Substitutions in a nanobody against a bacterial nuclear transport factor 2 family protein

A binder at this site had to cover nonpolar surface while accommodating the charges beside it. The target, a bacterial nuclear transport factor 2 family protein, presented a helical face where tryptophan and alanine lay among acidic and small polar side chains, bordered by loops carrying histidines. The structures and binding effects described here, however plausible, were predicted and not measured.

Target sequence: MKKILLLVLLVSGLSGCTQTQVPTTAAGDSSLKAYLPQWEKAQSRFINGDPTLWKQNASHRDDATIFGAFGGHEKGWNEVGARYDWASSQFKDSGASQKIEYLNTGTSGDLAFTVTIERQEQVRLGDQEKPAPRALRVTQIFRKEDGVWKLLHRHADPLVEKKAPTTVPQK

Starting nanobody sequence: QWQLVESGGGLVQAGGSLRLSCTASGFTFGDADIGWYRQTAGNEREWVAFIDSKGSPLYADSVKGRFTISRDNAKNTVYLQMNSLKPEDTAVYYCAAFAPSLSLTSWGQGTPVTVSS

Structure prediction before any mutation:
Amino acid sequence: MKKILLLVLLVSGLSGCTQTQVPTTAAGDSSLKAYLPQWEKAQSRFINGDPTLWKQNASHRDDATIFGAFGGHEKGWNEVGARYDWASSQFKDSGASQKIEYLNTGTSGDLAFTVTIERQEQVRLGDQEKPAPRALRVTQIFRKEDGVWKLLHRHADPLVEKKAPTTVPQK
Amino acid sequence: QWQLVESGGGLVQAGGSLRLSCTASGFTFGDADIGWYRQTAGNEREWVAFIDSKGSPLYADSVKGRFTISRDNAKNTVYLQMNSLKPEDTAVYYCAAFAPSLSLTSWGQGTPVTVSS
Repeated sequence: MKKILLLVLLVSGLSGCTQTQVPTTAAGDSSLKAYLPQWEKAQSRFINGDPTLWKQNASHRDDATIFGAFGGHEKGWNEVGARYDWASSQFKDSGASQKIEYLNTGTSGDLAFTVTIERQEQVRLGDQEKPAPRALRVTQIFRKEDGVWKLLHRHADPLVEKKAPTTVPQK
Repeated sequence: QWQLVESGGGLVQAGGSLRLSCTASGFTFGDADIGWYRQTAGNEREWVAFIDSKGSPLYADSVKGRFTISRDNAKNTVYLQMNSLKPEDTAVYYCAAFAPSLSLTSWGQGTPVTVSS
């Protein structure tokens, strides 16, 4: 083995795992999977009121966007960065934690996406006096910028129960 | 049609004070959360302070104890009282409105502040 050589080949898009503990996928897939834990760390800090790592891992370009769970929409870093500051300010430092369920992921060239459920515990928002659980449906698009994955777009909304569109109130 | 207008910037010596104003025209602040940002040449905008719709403030660590944000909804205006100013507070100051009635963040044109030693 050349550990250095094997690592270089994995970065260059090798297929197949040659050992039981080393997964090999398409270069984009394994690059994204290696990146996601640091993105999850940024999210964990964000839900405790610290946007610093999130903003470092987000695209700062004019085509960055967000459809955030608190409503509205933003485009371009001045708007998107300010949205991240404002949205994170709604969270108290409550020791909140998050588990992410990955429903789907994919890569194509310098683009990637994730479709997830974010399940948060002990979140404290706004004027809430007690921490509570929170769950979101989330789609994210990432773009590789200068060799590094950045969040390009986030769409999130509350995970709510299914309801028939024509529910009639009962007494 | 709707605008945010900052005012109150200028030149001041270190240790001095300024009060910035951010006034909305064409809409009311009402339920809006308002933020102040600042920007130096070649750098991205830096968050300074927020005030929520109920008047609760939040400050960046670099300005805590020196700056006070307040709002007067009757005048559709938010203020940033800046005391004990330092040369590193030199920047263009912008206000931003995050309102339920607005789908987009509204920004002002900025007001320059220069703190000389």

Numbering is sequential along each chain and follows no antibody scheme. In the starting model, the binder's Asp33, Tyr37, Phe50 and Phe98 covered the target's helical residues Ala82, Asp85, Trp86 and Ser89. Each variant was made from the incumbent, the best design up to that point, and compared with it.

Variant 1 changed Phe50 to Leu in CDR2 and Leu104 to Asn in CDR3, and was predicted to impair binding severely. Phe50 had rested against the target's Asp85, Trp86 and Ser89, and Leu104 against its His73. The variant could not be placed reliably, so lost nonpolar contact was only a likely explanation. The starting design remained the incumbent.

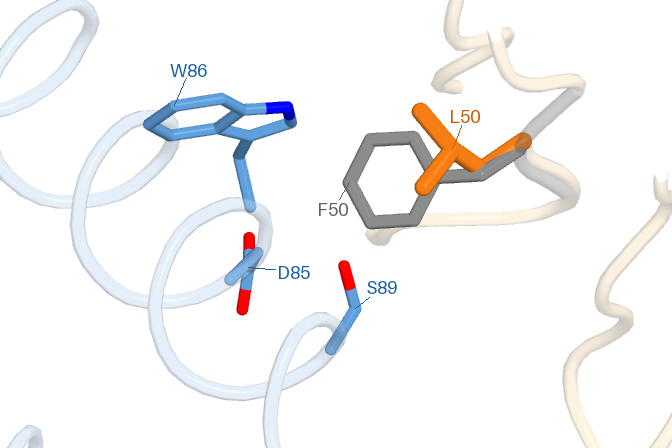
Phe50 to Leu, laid onto the earlier design's pose, with the old side chain gray, the new one orange and target residues Asp85, Trp86 and Ser89 blue. These views use one predicted model apiece and draw its polar contacts as dashes; the description keeps to bonds found in a majority of the models.

Variant 2 combined Pro57 to Thr and Leu58 to Asn in CDR2 with Pro100 to Glu in CDR3. It was predicted to impair binding greatly and was dropped. Leu58 had lain against target Ser89, while neither proline made steady contact. No dependable pose emerged; removing the prolines may have loosened both loops.

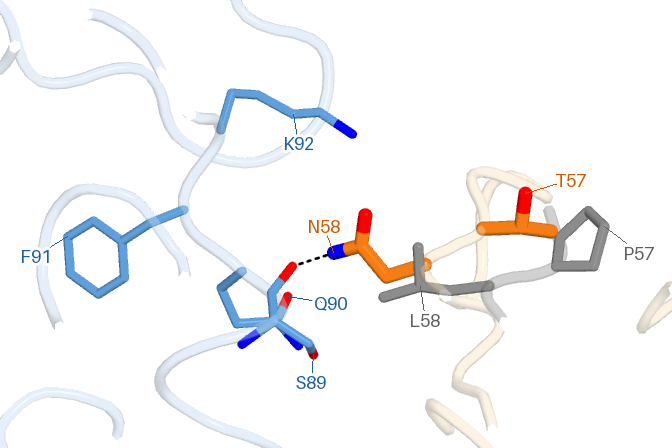
Leu58 to Asn and Pro57 to Thr, near target Ser89, Gln90, Phe91 and Lys92.

In variant 3, Asp33 to Thr in CDR1 and Thr105 to Asn in CDR3 were predicted to improve binding greatly. Thr33 stayed against target Trp86 but lost the aspartate's hydrogen bond to it. Thr105 had only grazed target Glu74 and Glu79, whereas Asn105 hydrogen-bonded to Glu79, an amide being a natural donor to a carboxylate. The binder's Trp47 also settled against target Asp85. These contacts may have explained the gain, and the variant became the incumbent.

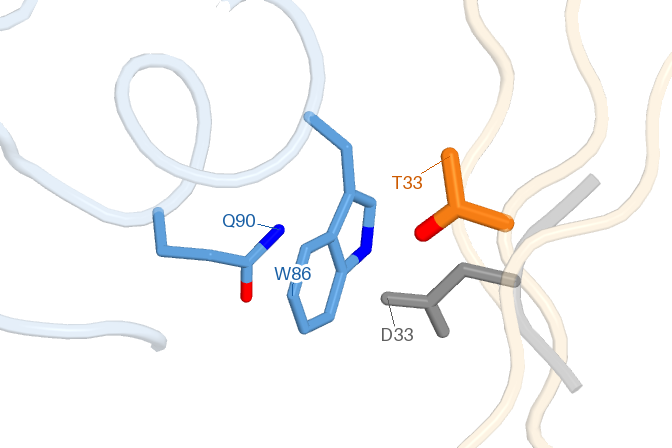
Asp33 to Thr, beside target Trp86 and Gln90.

Variant 4 changed Thr33 to Asp and Asn105 to Ile, a pair predicted to impair binding sharply. Thr33 had contacted target Trp86, and Asn105 had made a hydrogen bond to target Glu79 that an isoleucine side chain could not. Without a reliable pose, the cause stayed uncertain. Variant 3 was retained.

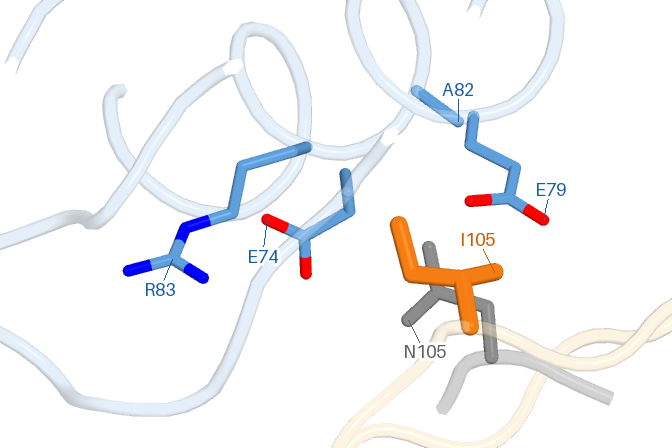
Asn105 to Ile, with target Glu74, Glu79, Ala82 and Arg83.

Phe98 to Lys and Asn105 to Thr, both in CDR3, made up variant 5 and were predicted to impair binding heavily. Phe98 had covered target Ala82 and Trp86, a nonpolar patch probably ill suited to a charged amine. Giving up the asparagine that bonded to target Glu79 may have added to the cost. The new contacts could not be established, and neither substitution was kept.

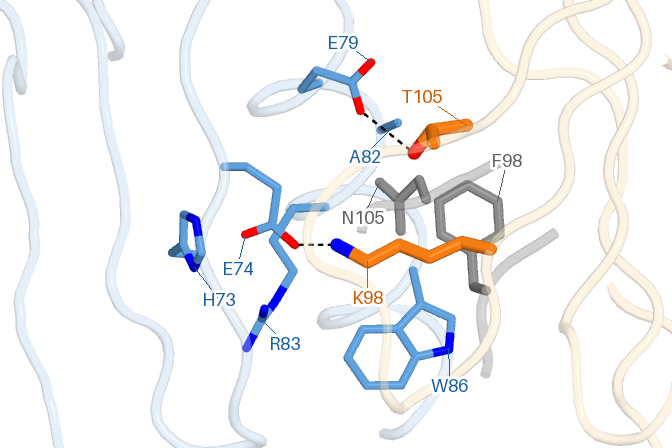
Phe98 to Lys and Asn105 to Thr, with target residues including Glu79, Ala82 and Trp86.

Variant 6 carried Thr33 to Asp, Leu104 to Ser and Asn105 to Val, and was predicted to improve binding. Asp33 lay against target Trp86, as threonine had, and also hydrogen-bonded to it and to Gln90. Ser104 exchanged leucine's packing against target His73 for a hydrogen bond to that residue's backbone. Val105 leaned on target Glu79 instead of bonding to it. The contrast with variant 4, which also had Asp33, suggested that Ser104, the smaller side chain at 105, or both made the difference. Variant 6 became the incumbent.

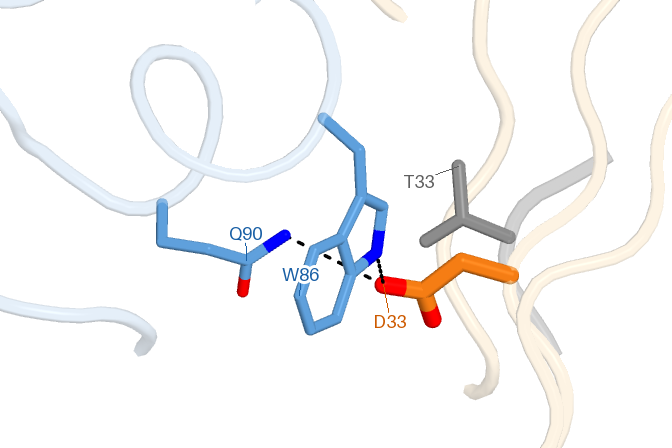
Thr33 to Asp, beside target Trp86 and Gln90.

In variant 7, Asp33 to Trp and the CDR2 substitution Lys54 to Tyr were predicted to impair binding severely. They removed the carboxylate that bonded to target Trp86 and Gln90 and the amine that formed a salt bridge with target Asp127. Tryptophan may also have been too bulky, though no trustworthy pose was available to show it. The incumbent stood.

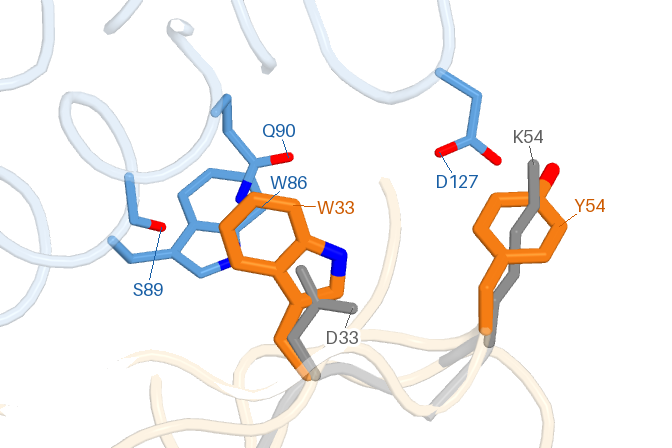
Asp33 to Trp and Lys54 to Tyr, laid onto the earlier design's pose, with target Trp86, Ser89, Gln90 and Asp127.

Variant 8 paired Phe98 to Tyr with Ser104 to Thr, was predicted to impair binding greatly, and was set aside. It added a hydroxyl to the ring that had met target Ala82 and Trp86, and a methyl to the side chain that had bonded to the target's His73 backbone. Either might have caused crowding, but the binder's placement was too uncertain to tell.

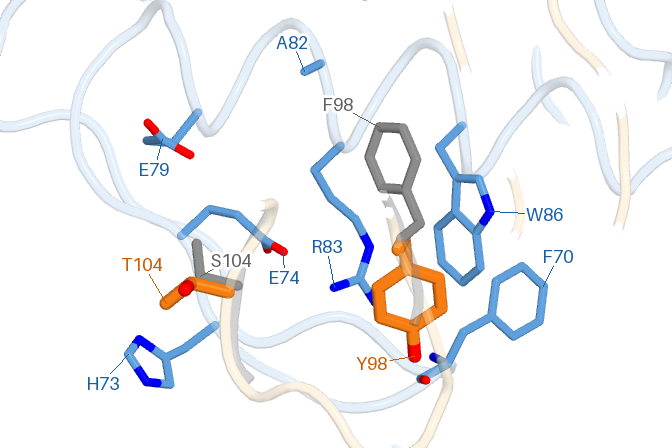
Phe98 to Tyr and Ser104 to Thr, laid onto the earlier design's pose, with target residues including His73, Ala82 and Trp86.

Variant 9 introduced Lys54 to His, Phe98 to Leu and Val105 to His, together predicted to impair binding sharply. The old residues had supplied the salt bridge to target Asp127, the ring against Ala82 and Trp86, and the contact with Glu79. A mostly neutral histidine and a smaller leucine were probably poor replacements at 54 and 98. No firm model of the complex resulted, and variant 6 stayed.

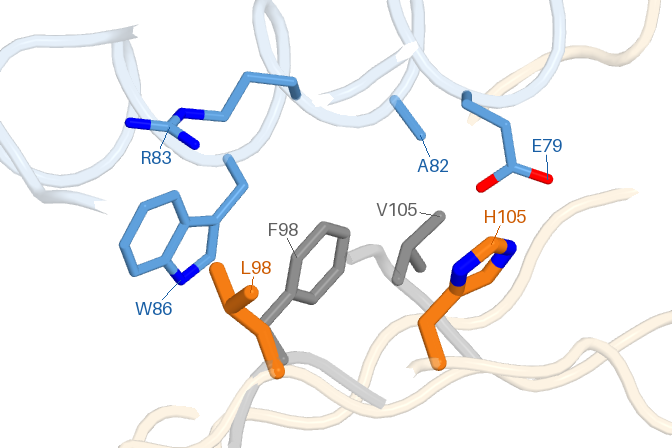
Phe98 to Leu and Val105 to His, laid onto the earlier design's pose, with target Glu79, Ala82, Arg83 and Trp86.

Phe98 to Tyr and Ser103 to Thr, the CDR3 substitutions of variant 10, were predicted to impair binding heavily. Tyr98 kept the contacts with target Ala82 and Trp86 and added a hydrogen bond to the Ala82 backbone. Thr103 preserved a backbone-to-backbone bond with target His73 but lost serine's additional bond to that residue. These modest changes did not explain so large an effect. The variant was discarded.

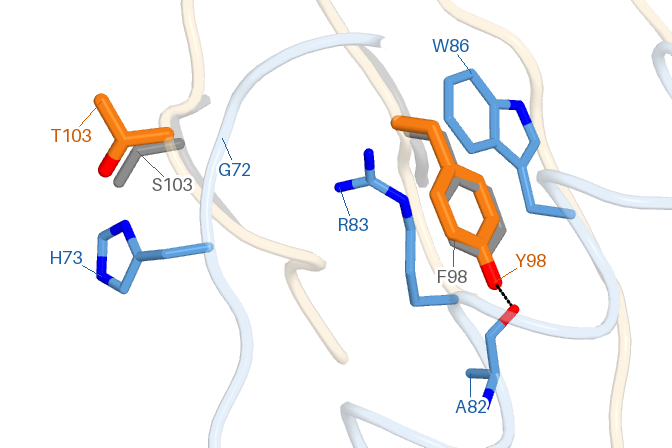
Phe98 to Tyr and Ser103 to Thr, with target Gly72, His73, Ala82, Arg83 and Trp86.

Variant 11 changed Ile34 to Met in CDR1 and Leu58 to Lys, and was predicted to improve binding. Position 34 had no steady target contact before or after. Leu58 had rested on target Ser89, while Lys58 only brushed Ser89 and Gly49. Lysine may have suited these polar surroundings, but the contacts offered no clear reason. Both substitutions passed into the new incumbent.

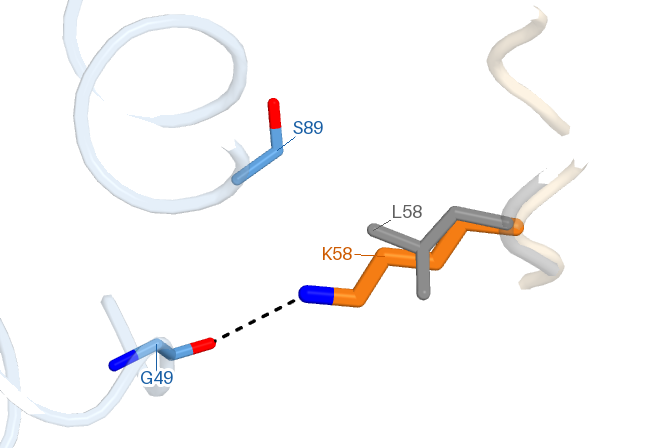
Leu58 to Lys, near target Gly49 and Ser89.

In variant 12, Lys58 to Arg and Phe98 to Tyr were predicted to impair binding. Arg58 engaged target Ser89 more closely than lysine had and hydrogen-bonded to its backbone, and Tyr98 again bonded to the backbone of target Ala82. However, the binder's Val105 lost contact with Ala82, hinting that the added hydroxyl disturbed nearby packing. Variant 11 held its place.

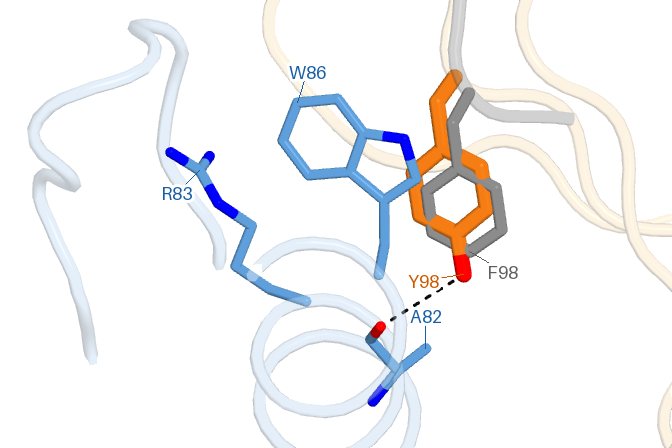
Phe98 to Tyr, beside target Ala82, Arg83 and Trp86.

Variant 13 combined Asp33 to Ala, Phe50 to Tyr and Ser103 to Ile. It was predicted to impair binding and was not carried forward. Ala33 scarcely reached target Trp86 and lacked the hydrogen bonds to Trp86 and Gln90. Tyr50 stayed against target Trp86 and Ser89 and bonded to Ser89 and Gln90, but left Asp85. Ile103 kept the backbone bond with target His73 and added packing there. The losses at 33 and 50 may have outweighed the new contacts.

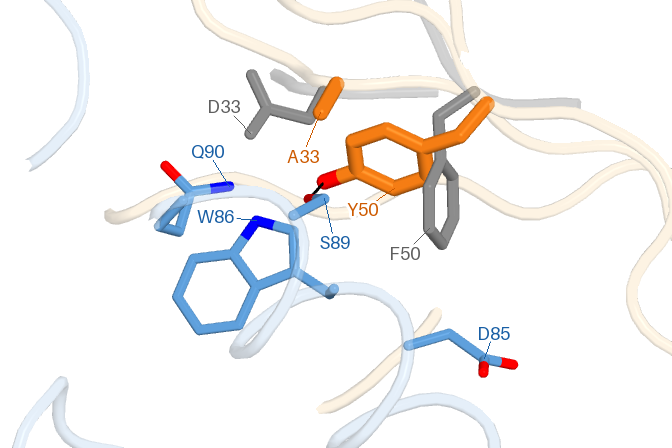
Phe50 to Tyr and Asp33 to Ala, with target Asp85, Trp86, Ser89 and Gln90.

Variant 14, with Asp52 to Ser in CDR2 and Ser103 to Tyr, was predicted to improve binding. Tyr103 retained the backbone bond with target His73 and lay against Gly72 and His73, although the binder's Ser104 lost its bond to the His73 backbone. A flat ring plausibly suited a surface of glycine and histidine. Neither residue at 52 made steady contact, but removing a negative charge near an acidic face may also have helped. This variant became the incumbent.

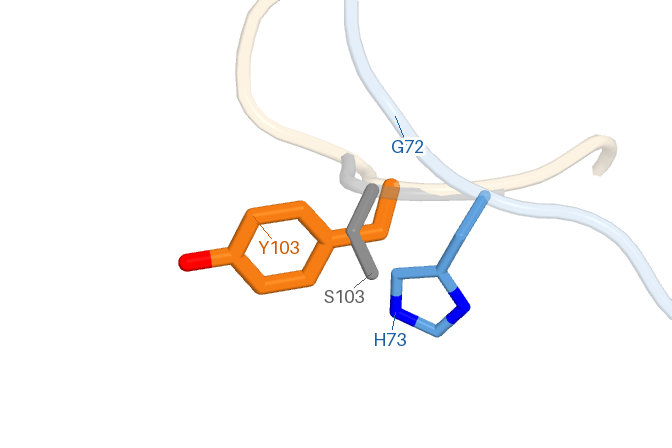
Ser103 to Tyr, beside target Gly72 and His73.

In variant 15, Lys58 to Asn and Tyr103 to Ser were predicted to impair binding. In the incumbent, Lys58 had hydrogen-bonded to the backbone of target Gly49; the shorter Asn58 merely skimmed target Ser89. Ser103 kept the backbone bond and packing with target His73 but did not cover Gly72. Reduced reach at either position could have been responsible, and the incumbent was unchanged.

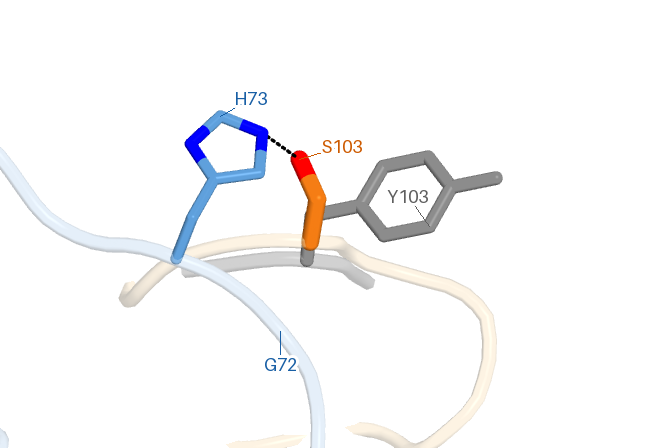
Tyr103 to Ser, beside target Gly72 and His73.

The best design overall was variant 14, predicted to bind far better than the start and modelled with a confident interface. It differed from the start by Ile34 to Met, Asp52 to Ser, Leu58 to Lys, Ser103 to Tyr, Leu104 to Ser and Thr105 to Val.

Final nanobody sequence: QWQLVESGGGLVQAGGSLRLSCTASGFTFGDADMGWYRQTAGNEREWVAFISSKGSPKYADSVKGRFTISRDNAKNTVYLQMNSLKPEDTAVYYCAAFAPSLYSVSWGQGTPVTVSS

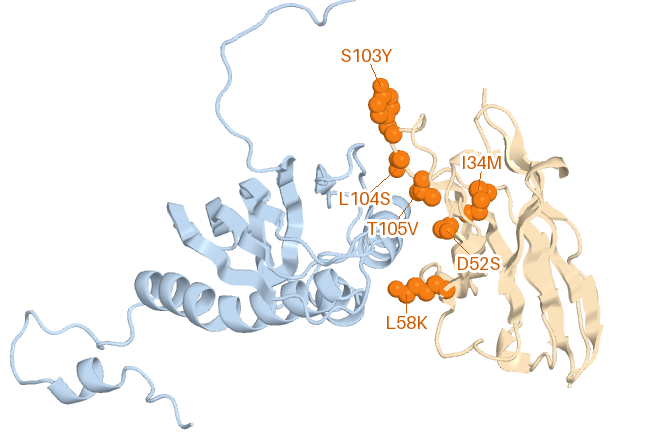
The whole final complex, with the target pale blue, the binder pale orange and the side chains that differ from the start as orange spheres.

The predictions favored aromatic cover for the target's helical face: binder Phe50 over Asp85, Trp86 and Ser89, and Phe98 over Ala82 and Trp86, flanked by the unvaried framework residues Tyr37, Trp47 and Trp107. Position 33 suited a small polar side chain, either threonine or an aspartate bonding to target Trp86 and Gln90. In CDR3, the favored combination placed Tyr103 against target Gly72 and His73, a small donor, Ser104, on Glu79, and compact Val105 against Glu79 and Ala82. Lysines at 54 and 58 reached the target's Asp127 and Gly49 backbone, respectively.

Because every variant combined substitutions, each preference remained an inference. With that limit, the predictions favored leaving both phenylalanines alone, since every variant that replaced either fared worse, even when tyrosine added hydrogen bonds. They also weighed against tryptophan or alanine at 33, losing the positive charge at 54, and asparagine at 58.